Binder design against a bacterial Ni/Fe hydrogenase

A methionine on a helix marks this site on the target, listed as a bacterial Ni/Fe hydrogenase. All structures and binding effects here are computed estimates, not measurements.

Target sequence: MNVALIGSGNAFFMDEGAGLYAGKYLKENYDFAPAIDIVDGGTLGFRLMPLLQEYDYVLIANTSSRDAIDAGTIEVLDAQTLIDQAGLKKTANEVEIAEMLQICSMARHCADVTLVSIVPLDIVSVQVDLTPTLKSAWSRYIETILGELARRGIIASPKAGRVTLETIIDIFAHPSIEHGRGF

Starting 65-residue minibinder: SKEVTKILKTIRSFMVEVGGEKIRVLVVANIPVESDWSIDEIMEKHFKAKKEVDKVAEEIIKAYN

Co-folded model of the target and the binder:
């Protein structure tokens, strides 16, 4: 069974980067058994479709920008729920992923998809950071992602030594040759 | 076969200001998908429709600026 975890979002717009940080955070802090691929999805949208056609299961970590839900709330969504909500989304990336999932579902093969989404407070400020609200929800966000992987038989074990969320965010703010776009 | 099996939605969502209030507007194209279309054909139809949806959205945005 081939499994990928895709971090999705735009790190330049504050909380919109949360899914990217989750992917990197999990890559740096955990080993997975059986092994999984952790992928920087960026704002690739439709360019993610070949990945979804190559894997049996994909977890997408992102943000969910819908009205009337408290920032820091964590939602576990299937593809159909995201498609149904596409008109309420505030970012182009969210709409594009929903459209991509809709089309992928019409293919002969498309991975089974879970989205683990955190509701942002700020997606308009041009800053590589997270709001305090999302930082306070970070442990729950990571635990929710790990829980969904565990439901699929993928068990995470912490690595020796801990890379903090602040260090992870700094990698995206100051990319190096070793890390590229932070991955 | 030319049997319609699913409806593909192509969406543009944006904000306009009407009388001092911000309103979210959706422009949606519904594309009846025929059972014999390949994924490439479906994507082609999606992007064609998205261009038209974007044109309509830009006209609305311009009208309310």
């Amino acid at each position: 069974m081939n499994v990928a975890l895709i971090g999705s979002g735009n790190a330049f717009f504050m909380d919109e980067g949360a899914g990217l940080y989750a992917g990197k955070y999990l890559k740096e802090n955990y080993d997975f058994a059986p092994a999984i691929d952790i992928v920087d999805g960026g704002t690739l949208g439709f360019r993610l479709m070949p990945l979804l056609q190559e894997y049996d299961y994909v977890l997408i970590a992102n943000t969910s920008s819908r009205d009337a839900i408290d920032a820091g709330t964590i939602e576990v969504l299937d593809a159909q729920t995201l498609i149904d909500q596409a008109g309420l989304k505030k970012t182009a990336n969210e709409v594009e992923i929903a459209e991509m999932l809709q089309i992928c579902s019409m293919a002969r093969h498309c991975a089974d998809v879970t989205l683990v989404s955190i509701v942002p407070l700020d997606i308009v400020s041009v800053q590589v950071d997270l709001t305090p609200t999302l930082k306070s929800a970070w442990s729950r966000y990571i635990e929710t992602i790990l829980g969904e992987l565990a439901r699929r038989g993928i068990i995470a074990s912490p690595k020796a030594g801990r890379v903090t969320l602040e260090t992870i965010i700094d990698i995206f703010a100051h990319p190096s040759i070793e890390h590229g776009r932070g991955f | 076969s030319k049997e319609v099996t699913k409806i593909l939605k192509t969406i543009r969502s944006f904000m306009v200001e009407v009388g001092g209030e911000k309103i979210r507007v959706l422009v949606v194209a519904n594309i009846p998908v025929e059972s014999d279309w390949s994924i490439d054909e479906i994507m082609e139809k999606h992007f064609k429709a998205k261009k038209e949806v974007d044109k309509v959205a830009e006209e609305i945005i311009k009208a309310y600026n």

Each round swaps binder residues in the template, the best design so far.

1. What does Lys50Leu do to binding? It impairs predicted binding, and the template stays. The binder's helical Lys50 forms a salt bridge with target Glu99, whereas the variant has no reliable placement. Uncharged leucine cannot make that bridge, which probably explains the loss.

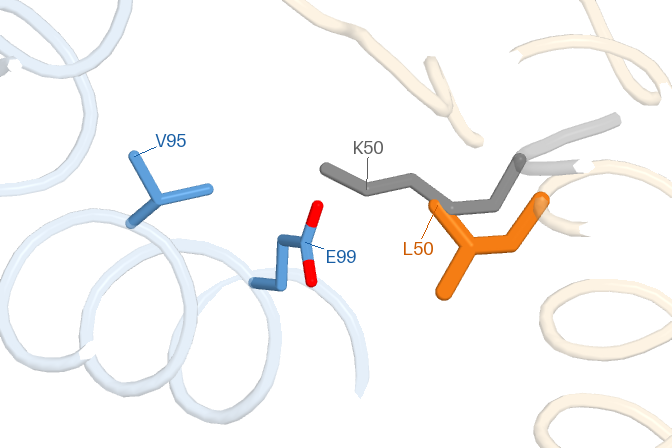
Lys50Leu near target Val95 and Glu99, with the old side chain gray, the new one orange and target residues blue. These views use one predicted model apiece and draw its polar contacts as dashes; the text counts only contacts that most of the models share.

2. Does Met43Arg strengthen, weaken or preserve binding? It weakens it greatly, by this estimate, and is dropped. Met43, on the binder's helix, rests against target Met49 and Ile103. Arginine leaves the docking uncertain, presumably because its charge suits these oily neighbors poorly.

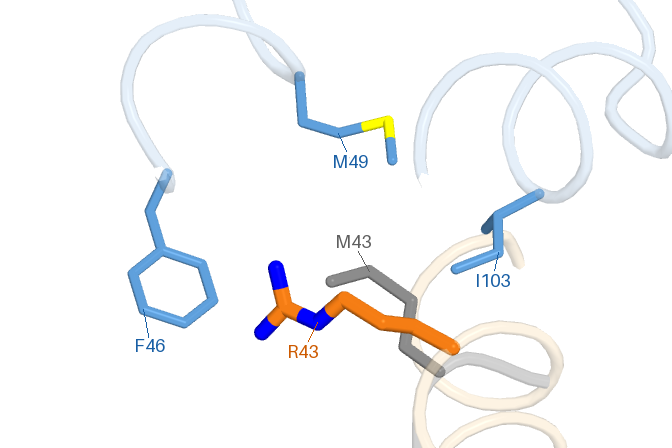
Met43Arg near target Phe46, Met49 and Ile103.

3. Could Arg24Glu with Lys50His boost binding? No, predicted binding falls sharply, so neither is kept. Arg24, on the binder's second strand, grazes target Gly87 through Lys90, while Lys50 pairs with target Glu99. No dependable complex emerges. Shorter, mostly neutral histidine may lose the bridge, and glutamate may add its own cost.

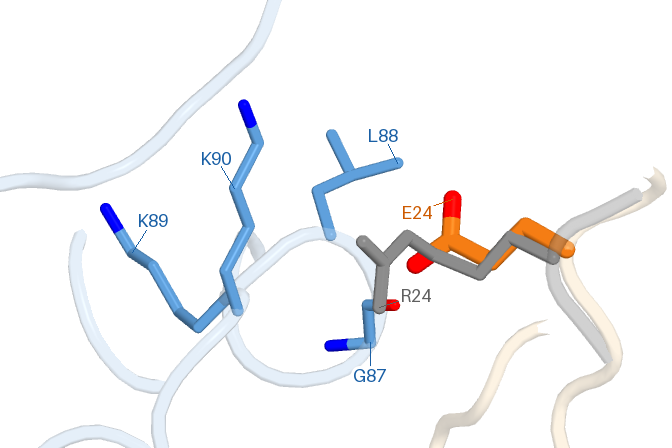
Arg24Glu, overlaid on the earlier design's pose, beside target Gly87, Leu88, Lys89 and Lys90.

4. Does Ile39Phe help or harm? It helps predicted binding and enters the template. The binder's helical Ile39 touches target Met106 and Ala107; phenylalanine keeps both and reaches Met49 and Ile103, apparently filling the hydrophobic patch better. Binder Lys6 gains a hydrogen bond to target Ser105 and Lys50 settles against Glu99, though Met43 loses target Ile103.

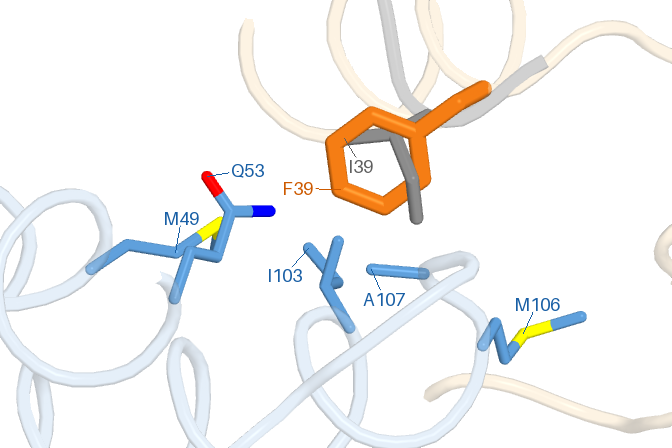
Ile39Phe among target Met49, Gln53, Ile103, Met106 and Ala107.

5. What do Thr5Ile and Ile23Val do to binding? They enhance it in the prediction, and both carry forward. On the binder's first strand, Thr5 has no lasting target contact, but isoleucine leans on target Met106. Position 23, on the second strand, has none before or after. Extra nonpolar contact may explain the gain, though neither swap is tried alone.

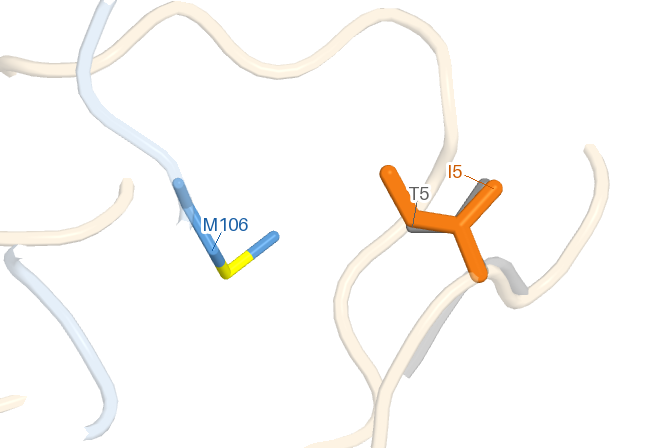
Thr5Ile beside target Met106.

6. What is the best estimate for Ser1Gly, Met43Ile and Asp54Asn together? Binding is predicted to strengthen, and all join the template. Binder positions 1, at the tip, and 54, in the helix, make no consistent target contact either way. Met43 lies against target Phe46 and Met49, while isoleucine only brushes Met49 and Ile103. These contacts do not explain the gain.

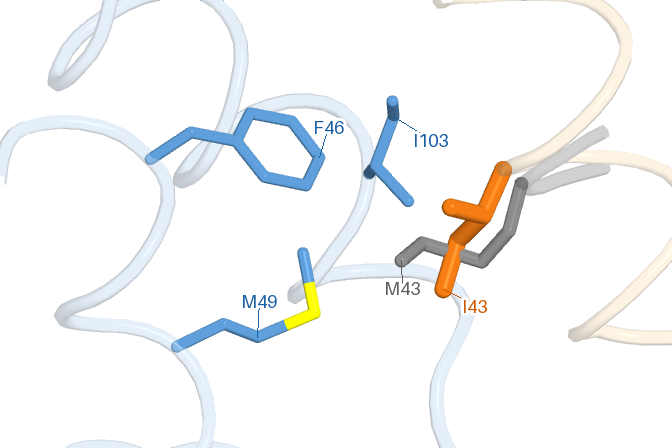
Met43Ile near target Phe46, Met49 and Ile103.

7. Could Lys6Met with Leu26Phe boost binding? No, a steep drop is expected, and the template stands. The binder's first-strand Lys6 hydrogen-bonds to target Ser105 and touches Met106; second-strand Leu26 meets target Gly87. The variant's position is unresolved. Methionine lacks lysine's amino group and phenylalanine may crowd the glycine, so either could be responsible.

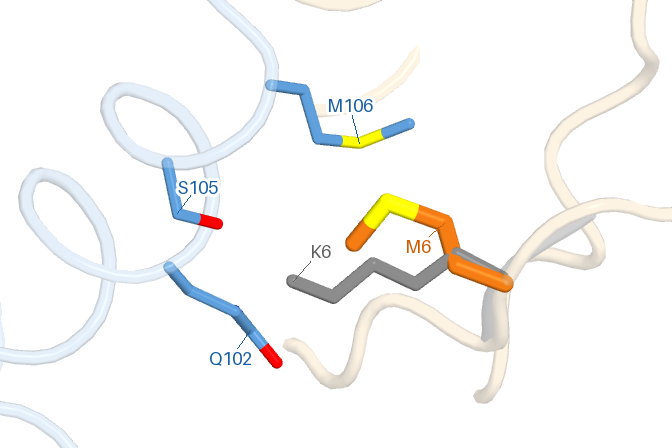
Lys6Met, overlaid on the earlier design's pose, near target Gln102, Ser105 and Met106.

8. Do Leu8Gln and His46Asn help or harm? They harm predicted binding badly and are discarded. The binder's first-strand Leu8 lies against target Gln102 and Met106, and its helical His46 against target Phe46, Glu99 and Ile103. The variant docks unconvincingly, perhaps because polar amides replace a hydrocarbon chain and a ring poorly.

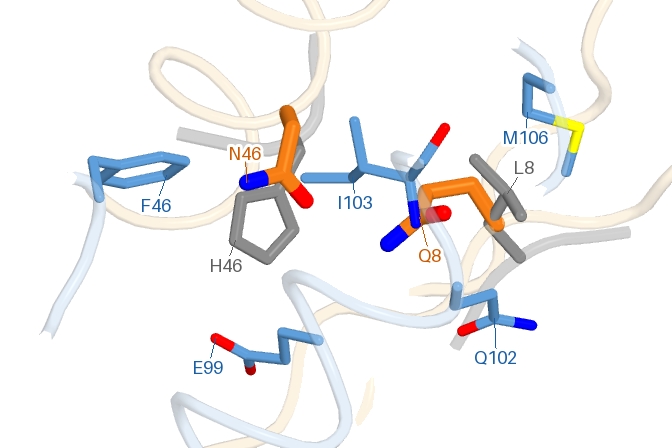
Leu8Gln and His46Asn with target Phe46, Glu99, Gln102, Ile103 and Met106.

9. What do Thr10Ser, Ser13Leu and Val33Thr do to binding? They severely impair it in the model and are not retained. On the binder's strands, Thr10 skims target Glu99, Ser13 hydrogen-bonds to target Gly87's backbone, and Val33 touches target Met106. No trustworthy arrangement results. Losing serine's hydroxyl or putting a polar group beside methionine could each hurt.

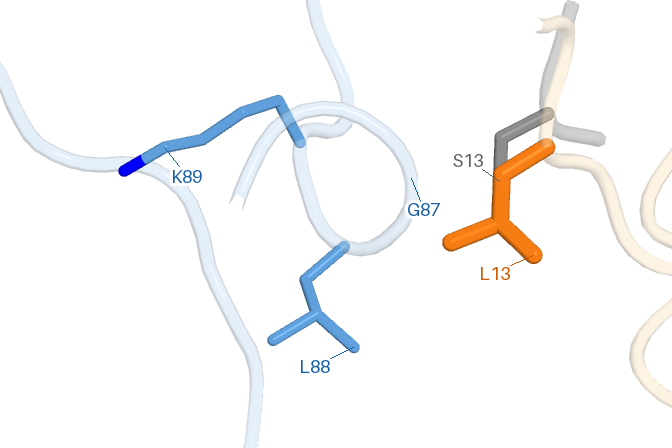
Ser13Leu, overlaid on the earlier design's pose, by target Gly87, Leu88 and Lys89.

10. Do Phe39Trp, His46Val and Lys50Arg strengthen, weaken or preserve binding? They weaken it greatly, by this estimate, so the template holds. These binder helix positions cover the target's hydrophobic patch and Glu99, but the variant cannot be placed with confidence. Arginine preserves the charge, yet tryptophan may be too bulky and valine too short; their effects cannot be separated.

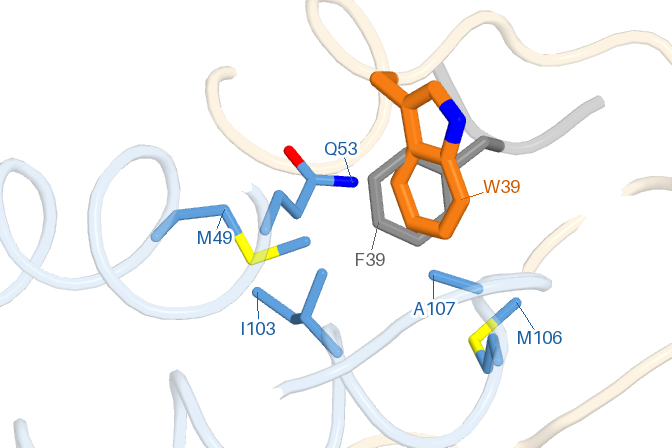
Phe39Trp among target Met49, Gln53, Ile103, Met106 and Ala107.

11. Could Ile5Gln, Phe39Leu and His46Ala boost binding? No, they are predicted to reduce it sharply, and none stays. Binder Ile5 and Phe39 both touch target Met106, while Phe39 and His46 share target Ile103. Removing both rings and making position 5 polar plausibly strips away too much packing, and the docking becomes uncertain.

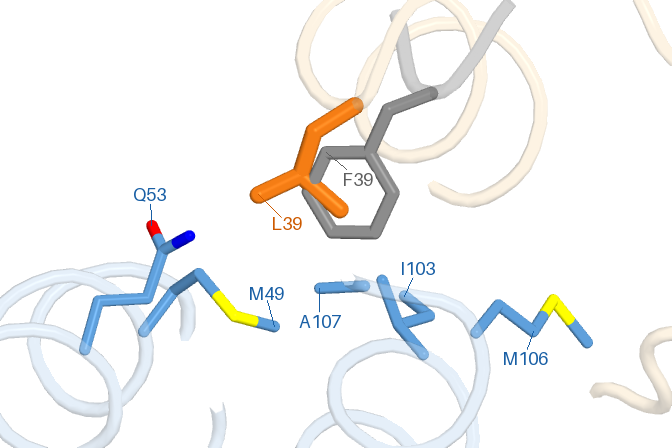
Phe39Leu among target Met49, Gln53, Ile103, Met106 and Ala107.

12. Do Arg24Lys and Ile42Leu help or harm? They do heavy harm to predicted binding and are dropped. In this template, Arg24 forms a salt bridge with target Asp67; lysine merely grazes Asp67, Gly87 and Leu88. On the binder's helix, Leu42 keeps isoleucine's contacts with target Ile103 and Met106. Binder Thr10 gains a hydrogen bond to target Glu99, while Ile11 loses target Ala86. The missing bridge or leucine's different branching may matter.

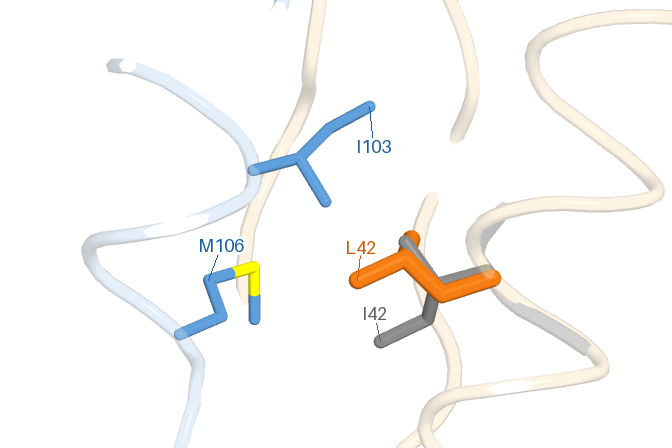
Ile42Leu beside target Ile103 and Met106.

13. What do Arg24Ala and Ile42Val do to binding? They greatly impair predicted binding, leaving the template unchanged. Alanine trades the bridge to target Asp67 for contact with Leu88, and the smaller valine keeps target Met106 but loses Ile103. Binder Thr10 again bonds to target Glu99, but Ser13 loses its bond to Gly87. Together these losses probably outweigh the gains.

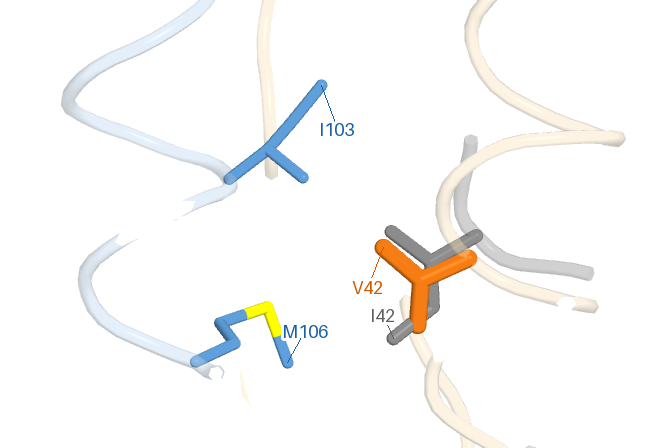
Ile42Val beside target Ile103 and Met106.

14. What is the best estimate for Leu8Asn, Lys9Thr and Phe39Trp? Much weaker predicted binding, so all are set aside. The variant has no credible placement. Binder Lys9 bonds to target Gln102 through its backbone, which threonine could also do. Polar asparagine beside target Met106 and oversized tryptophan in the hydrophobic patch are plausible causes, though neither is isolated.

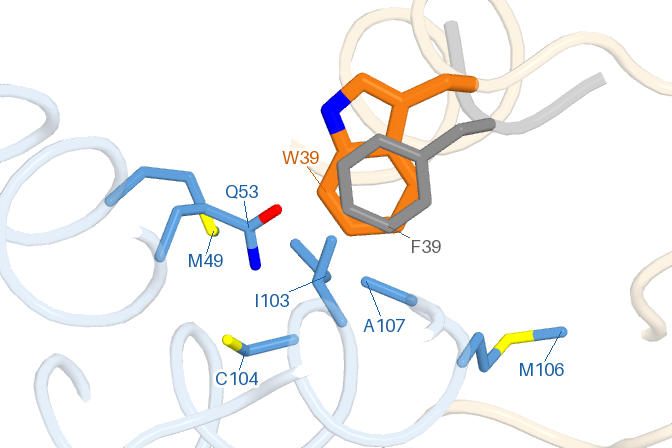
Phe39Trp among target Met49, Gln53, Ile103, Cys104, Met106 and Ala107.

15. Could Leu8Ile with Leu26Glu boost binding? No, predicted binding drops, and the template stays. Ile8 keeps target Gln102 and exchanges Met106 for Ile103, while Glu26 only brushes target Gly87, where leucine packed. Binder Ile11 and Ser13 gain packing against Gly87 and Thr10 bonds to target Glu99, but Lys50 loses its packing there. Glutamate's charge may sit poorly beside the glycine's backbone carbonyl.

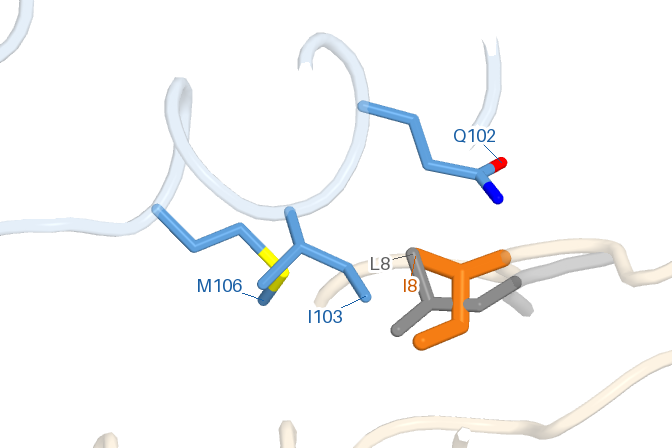
Leu8Ile near target Gln102, Ile103 and Met106.

16. Do Leu8Ile and Leu26Thr help or harm? They help predicted binding, and both are kept. Ile8 again touches target Gln102 and Ile103. Thr26 retains leucine's contact with target Gly87 and adds a hydrogen bond to its backbone. Binder Ile11 gains target Val95, and Arg24 gains Leu88. Only position 26 differs from the previous round, so threonine outperforms glutamate, probably through its hydroxyl; Ile8's own contribution is unknown.

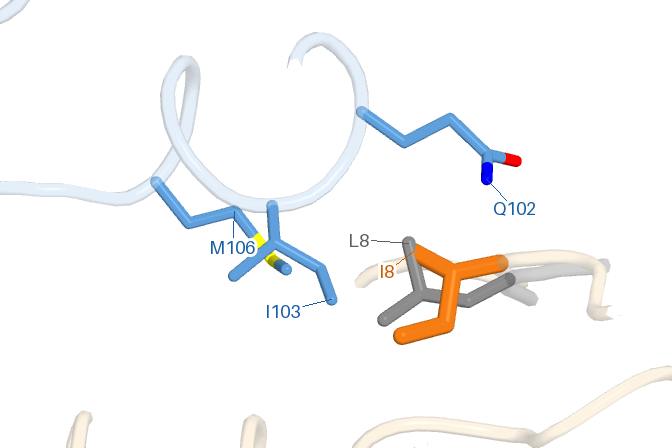
Leu8Ile near target Gln102, Ile103 and Met106.

The best design comes from round 16 and is predicted to bind far better than the start, with a confidently modelled interface. It carries Ser1Gly, Thr5Ile, Leu8Ile, Ile23Val, Leu26Thr, Ile39Phe, Met43Ile and Asp54Asn.

Final sequence: GKEVIKIIKTIRSFMVEVGGEKVRVTVVANIPVESDWSFDEIIEKHFKAKKEVNKVAEEIIKAYN

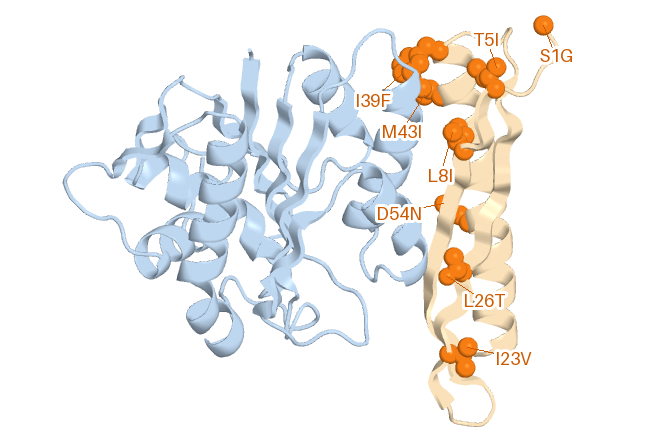
The final complex, with the target pale blue, the binder pale orange and side chains that differ from the start as orange spheres.

The predictions favor nonpolar cover for target Met49, Ile103, Met106 and Ala107: phenylalanine at binder position 39, supported by Ile8, Val33 and Ile42. Binder His46 and Phe47 cover target Phe46. Around this core, they favor Lys50 pairing with target Glu99, Lys6 bonding to target Ser105, and small hydroxyl side chains at binder positions 13 and 26 for target Gly87's backbone. The backbones of binder Lys9 and Ile11 bond to target Gln102 and Glu99, and Arg24 lies along target Leu88 and Lys90.

The predictions most directly disfavor leucine at binder position 50, arginine at 43 and glutamate at 26. Polar residues at 8, tryptophan or leucine at 39, and replacements for Arg24, Ile42 or His46 also accompany large predicted losses, but only alongside other swaps, so those cautions are less certain.